# Mutations in a nanobody modelled against a Streptomyces STAS domain

The nanobody covered two neighbouring stretches of its target, a STAS domain-containing protein from Streptomyces. One was a helix bearing leucines among charged residues and histidines. The other was a largely helical segment with exposed backbone around a loop glycine. Every structure and effect described here came from structure prediction, and binding was never measured.

Target sequence: MQRRDSDHHSLRIQHTLYPAAYLLRLIGDTHPTSHELAAAFQHADAWALPLIVDLSALGFGDEELLRRLLHAHRTGLTLIGPISDSFQRRLDTTGVTDLFTIRPTLDAALDSPGRGRR

Starting nanobody sequence: QVQLQESGGGLVQAGGSLRLSCAASGSIFGIFKMGWYRQAPGKQRELLASILDNGRITYADSVKDRFTISRDNAKNTVYLQINSLKPEDTAVYYCNSIQFVEGDGVAFYWGQGTQVTVSS

The two are predicted to dock like this:
């Protein structure tokens, strides 16, 4: 396994398919040169299901993660918190915190999948 | 490609008011957020106010009693009314937007800024 390149690869991404939703769980930190994030969102999108992104084990989230979440928001996105202090600060300073639906648990997110309930 | 153009800055006496405008032009496919920031010499750029595509408005605590953001969706223009100005409000004021771009991307755009100078 070769993870020793100059970029820090501290991100793990878990994929889980549910009957009515696709879950991505992000564990660790994102970085601008990580291709794993882009690939994970593209793979999730291919299932054409509401997307749940679990951020409860995320530390640092960069601008690219925010761009991906904003893109996913338009087609149906639920986040699982708690949101790390650093990523919460990014949302707040960017002025977009209130765009996202954030649930405290996976069960809560699965009980209200997608964004069409409002 | 999108361009943001700020206007309405200038020199004003303490206690005075200004209305800043920011017009978005170009290939606009969908705006998630427009907002106002400022940066004083030697300081970090700070968010003052934002308005989201769902209508939600947020203000920084430091300005919420004196500043008002509004938008004209037909003109893709956002405004910042800045009242009861103090010398510490002296800064370059920047408009920002977050929007879709061609090819399903999301882009952050910044204006070039407009100077506000408050004399005592």
């Amino acid at each position: 396994m070769q993870r020793r390149d100059s970029d820090h690869h501290s991100l793990r991404i878990q994929h889980t398919l549910y009957p009515a939703a696709y879950l991505l769980r992000l564990i660790g930190d994102t970085h601008p040169t990580s291709h794993e994030l882009a690939a994970a969102f593209q793979h999730a999108d291919a299932w054409a299901l509401p997307l749940i992104v679990d951020l409860s084990a995320l530390g640092f989230g960069d601008e690219e993660l925010l761009r991906r979440l904003l893109h996913a928001h338009r087609t149906g996105l639920t986040l699982i918190g708690p949101i790390s202090d650093s990523f919460q600060r990014r949302l707040d300073t960017t002025g977009v915190t209130d765009l996202f639906t954030i649930r405290p648990t996976l069960d809560a997110a699965l009980d209200s999948p997608g964004r069409g309930r409002r | 490609q999108v361009q943001l153009q700020e206007s309405g800055g200038g020199l004003v006496q303490a206690g005075g008011s200004l209305r800043l405008s920011c017009a978005a032009s170009g290939s606009i496919f969908g705006i998630f957020k427009m907002g106002w920031y400022r940066q004083a010499p030697g300081k970090q750029r700070e968010l003052l106010a934002s308005i989201l595509d769902n209508g939600r408005i947020t203000y920084a605590d430091s300005v919420k009693d004196r500043f008002t953001i509004s938008r004209d969706n037909a003109k893709n223009t956002v405004y910042l009314q800045i009242n009861s100005l103090k010398p510490e409000d002296t800064a370059v004021y920047y408009c920002n937007s977050i929007q879709f771009v061609e090819g399903d991307g999301v882009a952050f755009y910044w204006g070039q800024g407009t100077q506000v100078t408050v004399s005592s």

Residues were numbered sequentially along each chain, without an antibody numbering scheme. The binder's CDR3 lay along the target helix from Glu63 to Arg74, joined by Phe32 of CDR1. Binder Lys33, framework Tyr37 and CDR2 met the target segment from Thr93 to Leu99. Each variant was built on and compared with the reference, the best design up to that point, which was initially the starting nanobody.

## The central leucine and the Thr94–Leu99 segment

The CDR3 mutation p.Ile98Glu was predicted to be severely damaging. Binder Ile98 had packed against target Leu70, whereas the variant could not be placed reliably on the target. A carboxylate beside this leucine probably lost water without gaining a polar partner.

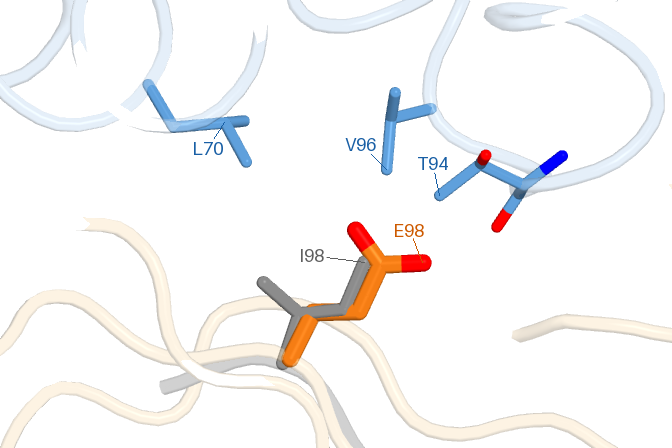
Close-up of p.Ile98Glu laid onto the reference pose near target Leu70, Thr94 and Val96, with the old side chain gray, the new one orange and target residues blue. The close-ups each come from a single predicted structure, whose polar contacts are dashed; only those that persist from model to model count as bonds in the text.

Combining p.Lys33Asn in CDR1 with p.Arg56Tyr in CDR2 was expected to give a far weaker binder. Lys33 had hydrogen-bonded to the backbone of target Thr94 and packed on Val96, while binder Arg56 only grazed target Asp98. No dependable pose emerged. Asparagine may have been too short to replace lysine, but the two effects could not be separated.

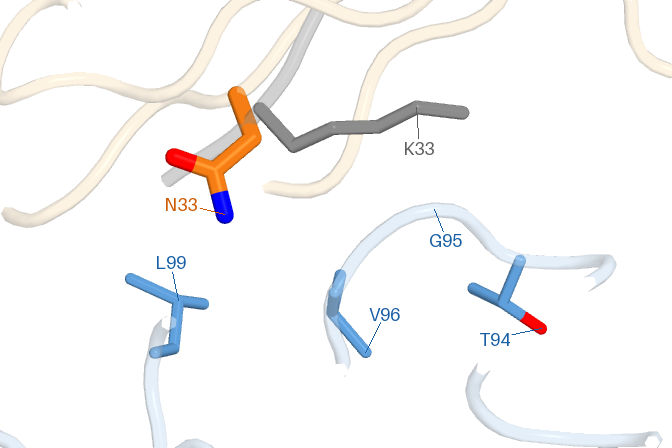
The p.Lys33Asn mutation laid onto the reference pose, with target Thr94, Gly95, Val96 and Leu99.

The CDR2 mutation p.Arg56Lys was predicted to be advantageous. Like the arginine, the lysine kept a positive charge in marginal contact with target Asp98, so the contacts did not explain the gain. This variant became the reference.

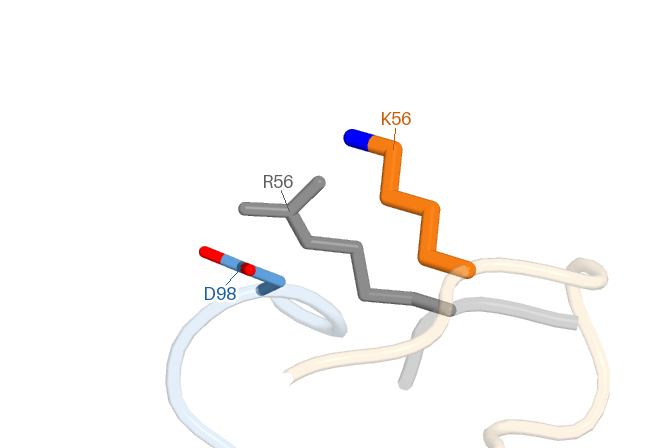
The p.Arg56Lys mutation beside target Asp98.

With p.Leu52Gly in CDR2 and p.Asp104Pro in CDR3, the modelled interface deteriorated sharply. Leu52 had rested on target Val96, Asp98 and Leu99, and binder Asp104 had packed on target His71 and hydrogen-bonded to it through its own backbone. The variant's placement was uncertain. Glycine removed a nonpolar side chain and proline restricted the loop, and either could have been responsible.

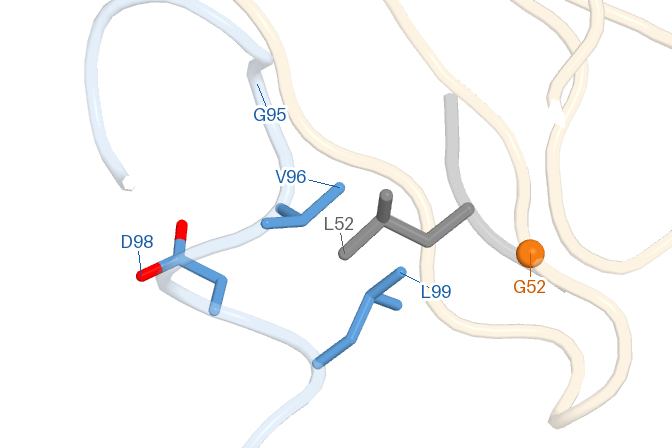
The p.Leu52Gly mutation with target Gly95, Val96, Asp98 and Leu99.

A variant carrying p.Asn54Ile in CDR2 and p.Ile98His in CDR3 was expected to be a much weaker binder. In the reference, Asn54 lightly touched target Asp98 and Leu99, and binder Ile98 brushed target Leu70, Thr94 and Val96. The model found no convincing arrangement. A polar ring may have suited that mostly nonpolar site poorly, although the loss of the asparagine could also have contributed.

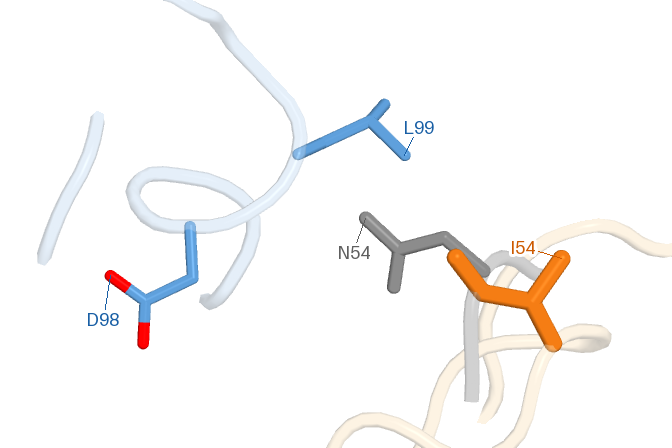
The p.Asn54Ile mutation laid onto the reference pose, with target Asp98 and Leu99.

The CDR2 mutation p.Leu52Asn was predicted to be highly damaging. The leucine's packing on target Val96, Asp98 and Leu99 gave way to an unresolved pose. Since asparagine is close to leucine in size, the result suggested that this patch needed nonpolar character.

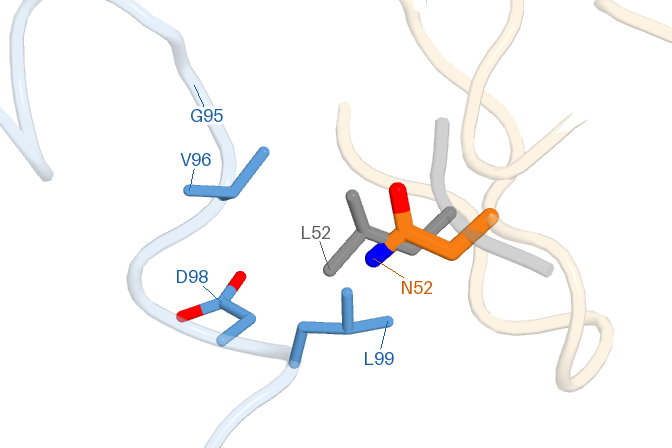
The p.Leu52Asn mutation with target Gly95, Val96, Asp98 and Leu99.

## The Arg67 side of the helix and the Thr94 backbone

After p.Phe108Pro in CDR3, the modelled interface deteriorated greatly. Phe108 had lain against target Arg67 and Leu70, and the variant had no well-defined position on the target. Proline probably could not cover the leucine and the arginine's aliphatic stem as the ring had, and it may have distorted the backbone.

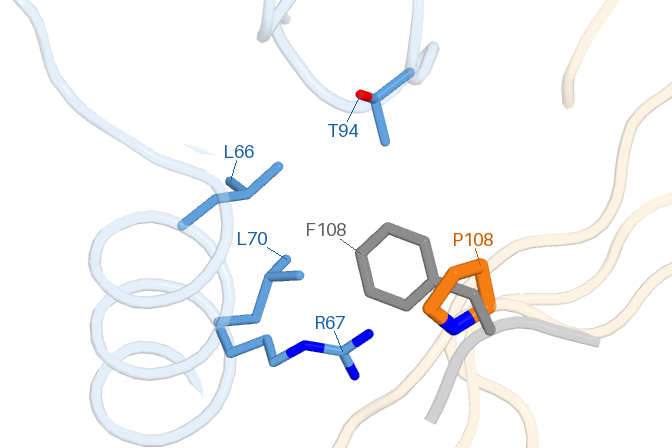
The p.Phe108Pro mutation laid onto the reference pose, with target Leu66, Arg67, Leu70 and Thr94.

The CDR1 mutation p.Lys33Met was predicted to be tolerated, with essentially no change. Methionine gave up the hydrogen bond to the backbone of target Thr94 but still packed on Val96. A long, flexible side chain therefore seemed to matter more than the charge or that bond. The reference kept Lys33.

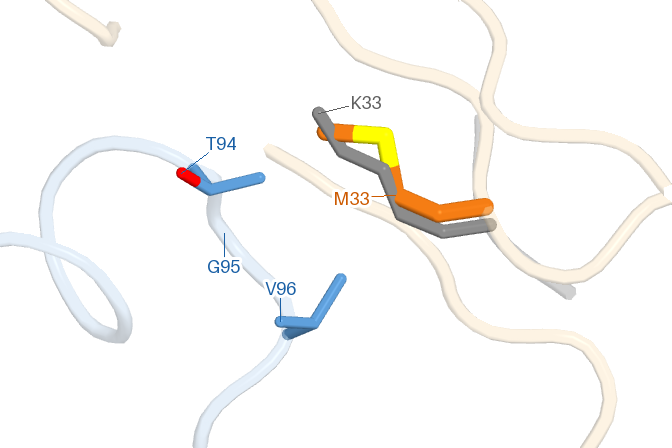
The p.Lys33Met mutation with target Thr94, Gly95 and Val96.

Together, p.Asp104Asn and p.Phe108Pro in CDR3 were expected to make a weaker binder. The nanobody adopted a different pose. Its residue 104 left target His71, losing the backbone hydrogen bond, and packed on Glu64, while residue 108 moved from target Arg67 and Leu70 to Thr94. The decline was smaller than with the proline alone, but the original interface was not restored.

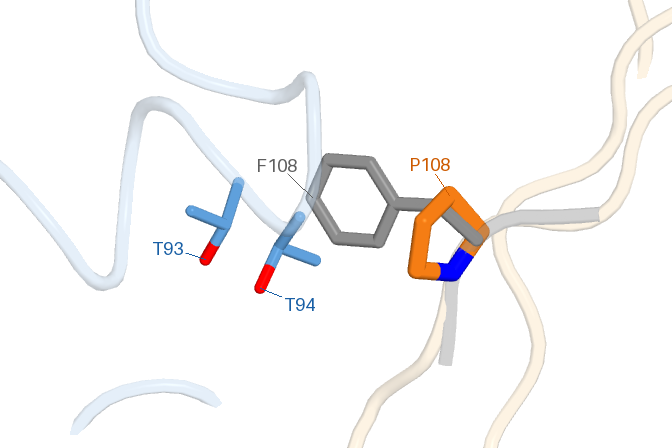
The p.Phe108Pro mutation with target Thr93 and Thr94, the reference binder laid onto the variant's pose.

## The Leu70–Arg74 face and the CDR2 edge

The pairing of p.Phe32Tyr in CDR1 with p.Ile98Thr in CDR3 was predicted to be severely damaging. Phe32 had packed on target Leu70, His73 and Arg74, with binder Ile98 just reaching target Leu70, Thr94 and Val96. No reliable complex was obtained. Each mutation added a hydroxyl near Leu70, which may have been costly to bury, but neither was tested alone.

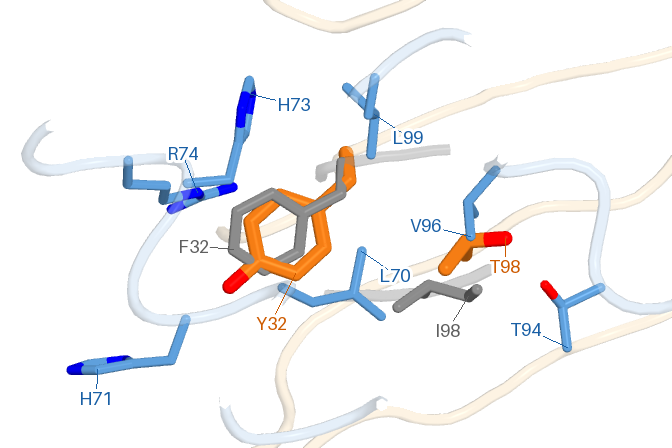
The p.Phe32Tyr and p.Ile98Thr mutations with target Leu70, His71, His73, Arg74, Thr94, Val96 and Leu99.

With p.Thr58Tyr in CDR2, the modelled interface was about as good as before. Thr58 had hydrogen-bonded to target Asp98, whereas tyrosine made no lasting contact. That bond appeared dispensable, perhaps because water could replace it. The mutation was not carried forward.

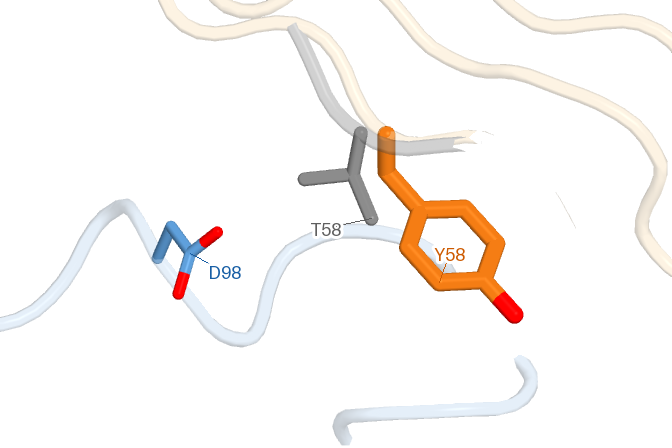
The p.Thr58Tyr mutation near target Asp98.

The CDR3 mutation p.Val106Leu was expected to produce a far weaker binder. Val106 had nestled against target Arg67, Leu70 and His71, with its backbone hydrogen-bonded to Arg67. The variant did not settle into a credible pose. Both residues are nonpolar, so the likely cause was a close fit that suited the shorter, β-branched valine.

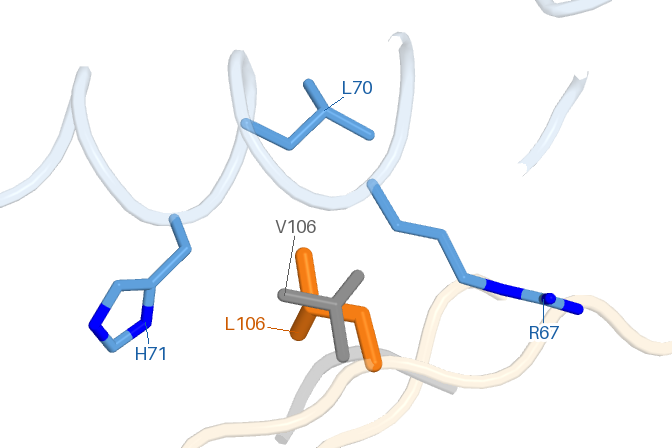
The p.Val106Leu mutation with target Arg67, Leu70 and His71.

The modelled interface deteriorated markedly with p.Leu52His in CDR2. The contacts with target Val96, Asp98 and Leu99 were replaced by no trustworthy arrangement. As with asparagine, a more polar side chain seemed unable to substitute for leucine's hydrophobic packing.

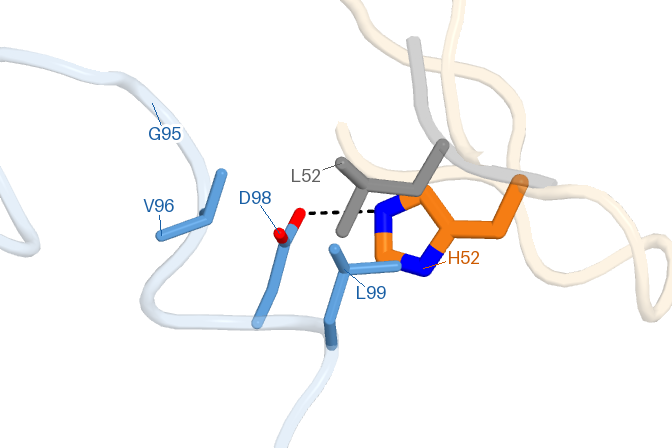
The p.Leu52His mutation with target Gly95, Val96, Asp98 and Leu99.

Also in CDR2, p.Ser50His was predicted to be strongly damaging. Ser50 had hydrogen-bonded to the backbone of target Gly95, and the variant's position was indeterminate. Glycine permits a close approach to the main chain, which probably left room for a hydroxyl but not an imidazole ring.

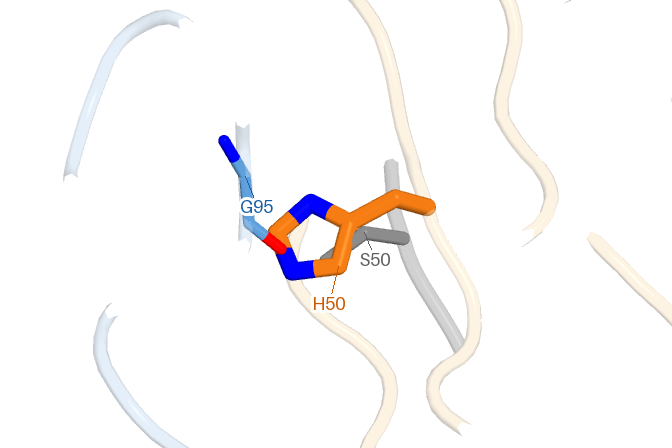
The p.Ser50His mutation beside target Gly95.

The variant with p.Phe32Gly in CDR1 and p.Phe108Leu in CDR3 was expected to be a much weaker binder. Both rings had touched target Leu70, with Phe32 also covering His73 and Arg74, and Phe108 covering Arg67. The model could not place the variant with confidence. Reduced coverage of the helix was a plausible cause, though the share of each mutation was unknown.

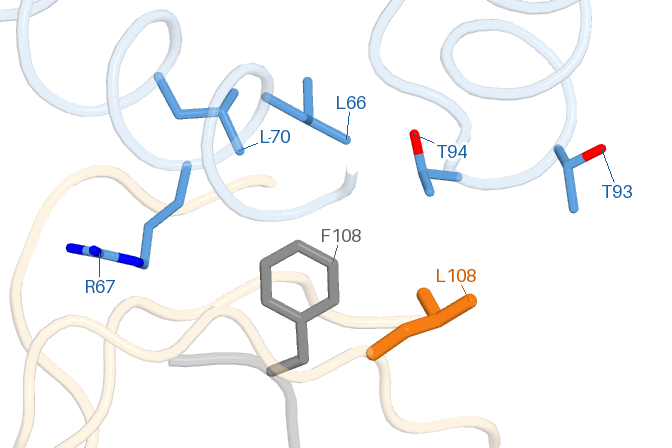
The p.Phe108Leu mutation with target Leu66, Arg67, Leu70, Thr93 and Thr94.

## The rim of the helix and the CDR1 contacts

With p.Phe100Tyr and p.Ala107Gly in CDR3, the modelled interface improved. Phe100 had packed on target His71 and Arg74, whereas tyrosine packed on Arg74 alone. Binder residue 107 only skimmed target Arg67 before and after. Tyrosine may have suited the polar surroundings, or glycine may have relaxed the loop, but the contacts did not show which. Both mutations entered the reference.

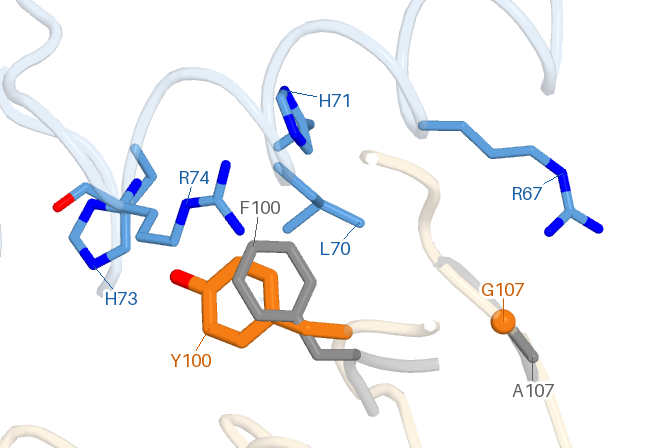
The p.Phe100Tyr and p.Ala107Gly mutations with target Arg67, Leu70, His71, His73 and Arg74.

The combination of p.Lys33His in CDR1 and p.Asn54Ser in CDR2 was predicted to be very damaging. His33 kept the hydrogen bond to the backbone of target Thr94 and packed on Gly95 as well as Val96. Ser54 lost the asparagine's bond to the backbone of target Asp98 and had no stable contact, although binder Thr58 gained a bond to Asp98. Binder Ser50 lost both its bond to and its packing on target Gly95, and binder Leu52 left target Val96. The histidine may have crowded CDR2 away, or the serine may have loosened its hold.

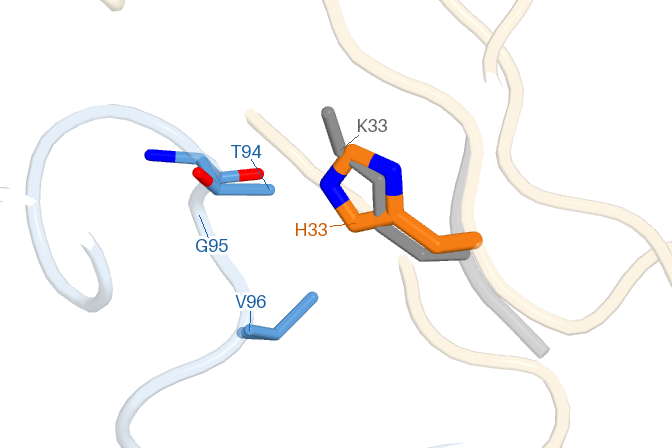
The p.Lys33His mutation with target Thr94, Gly95 and Val96.

The CDR1 mutation p.Phe32Gln was expected to give a stronger binder. In this reference, Phe32 packed on target Leu70 and Leu99. Glutamine kept both contacts and added a hydrogen bond to the backbone of Leu70, probably because it combines a nonpolar stem with a polar tip. Binder Ile98 also gained packing on Leu70, and the backbone hydrogen bond to target His71 passed from binder Asp104 to Gly105. The mutation was retained.

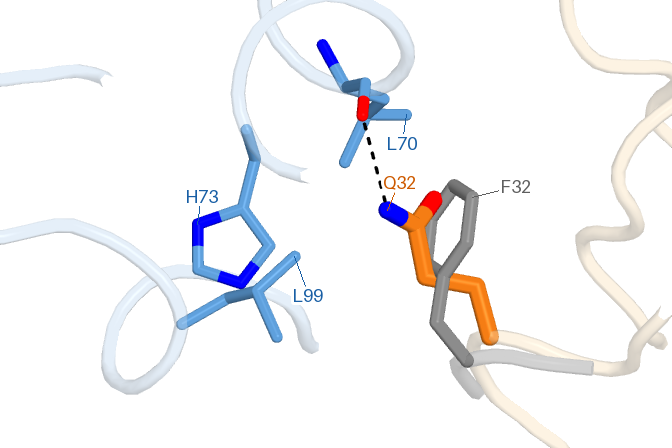
The p.Phe32Gln mutation with target Leu70, His73 and Leu99.

## The complete interface

The best design carried p.Phe32Gln, p.Arg56Lys, p.Phe100Tyr and p.Ala107Gly. It was expected to be a far stronger binder than the starting nanobody, although confidence in its modelled interface was moderate.

Final nanobody sequence: QVQLQESGGGLVQAGGSLRLSCAASGSIFGIQKMGWYRQAPGKQRELLASILDNGKITYADSVKDRFTISRDNAKNTVYLQINSLKPEDTAVYYCNSIQYVEGDGVGFYWGQGTQVTVSS

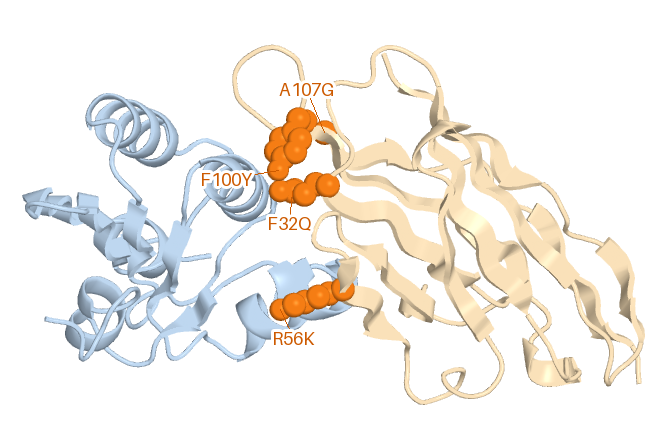
The whole final complex, with the target pale blue, the binder pale orange and the side chains that differ from the start as orange spheres.

On the target helix, the predictions favored close nonpolar packing around Leu70, supplied by isoleucine at binder position 98, valine at 106 and phenylalanine at 108. Glutamine at 32 added a backbone hydrogen bond while preserving that packing. The CDR3 backbone bonded to target Arg67 and His71, and binder Tyr100, introduced together with Gly107, lay against target Arg74.

On the second segment, the predictions favored hydrophobic leucine at binder position 52 over target Val96 and Leu99, a small serine at 50 against target Gly95, and a long, flexible lysine or methionine at 33. Binder Tyr37, never varied, bonded to the backbone of target Thr93 and Thr94. Near target Asp98, lysine was preferred to arginine at binder position 56, and the hydrogen bond from position 58 appeared optional.

The changes to avoid, according to the predictions, were a negative charge at binder position 98, polar residues at 52, added bulk at 50 or 106, and proline at 108.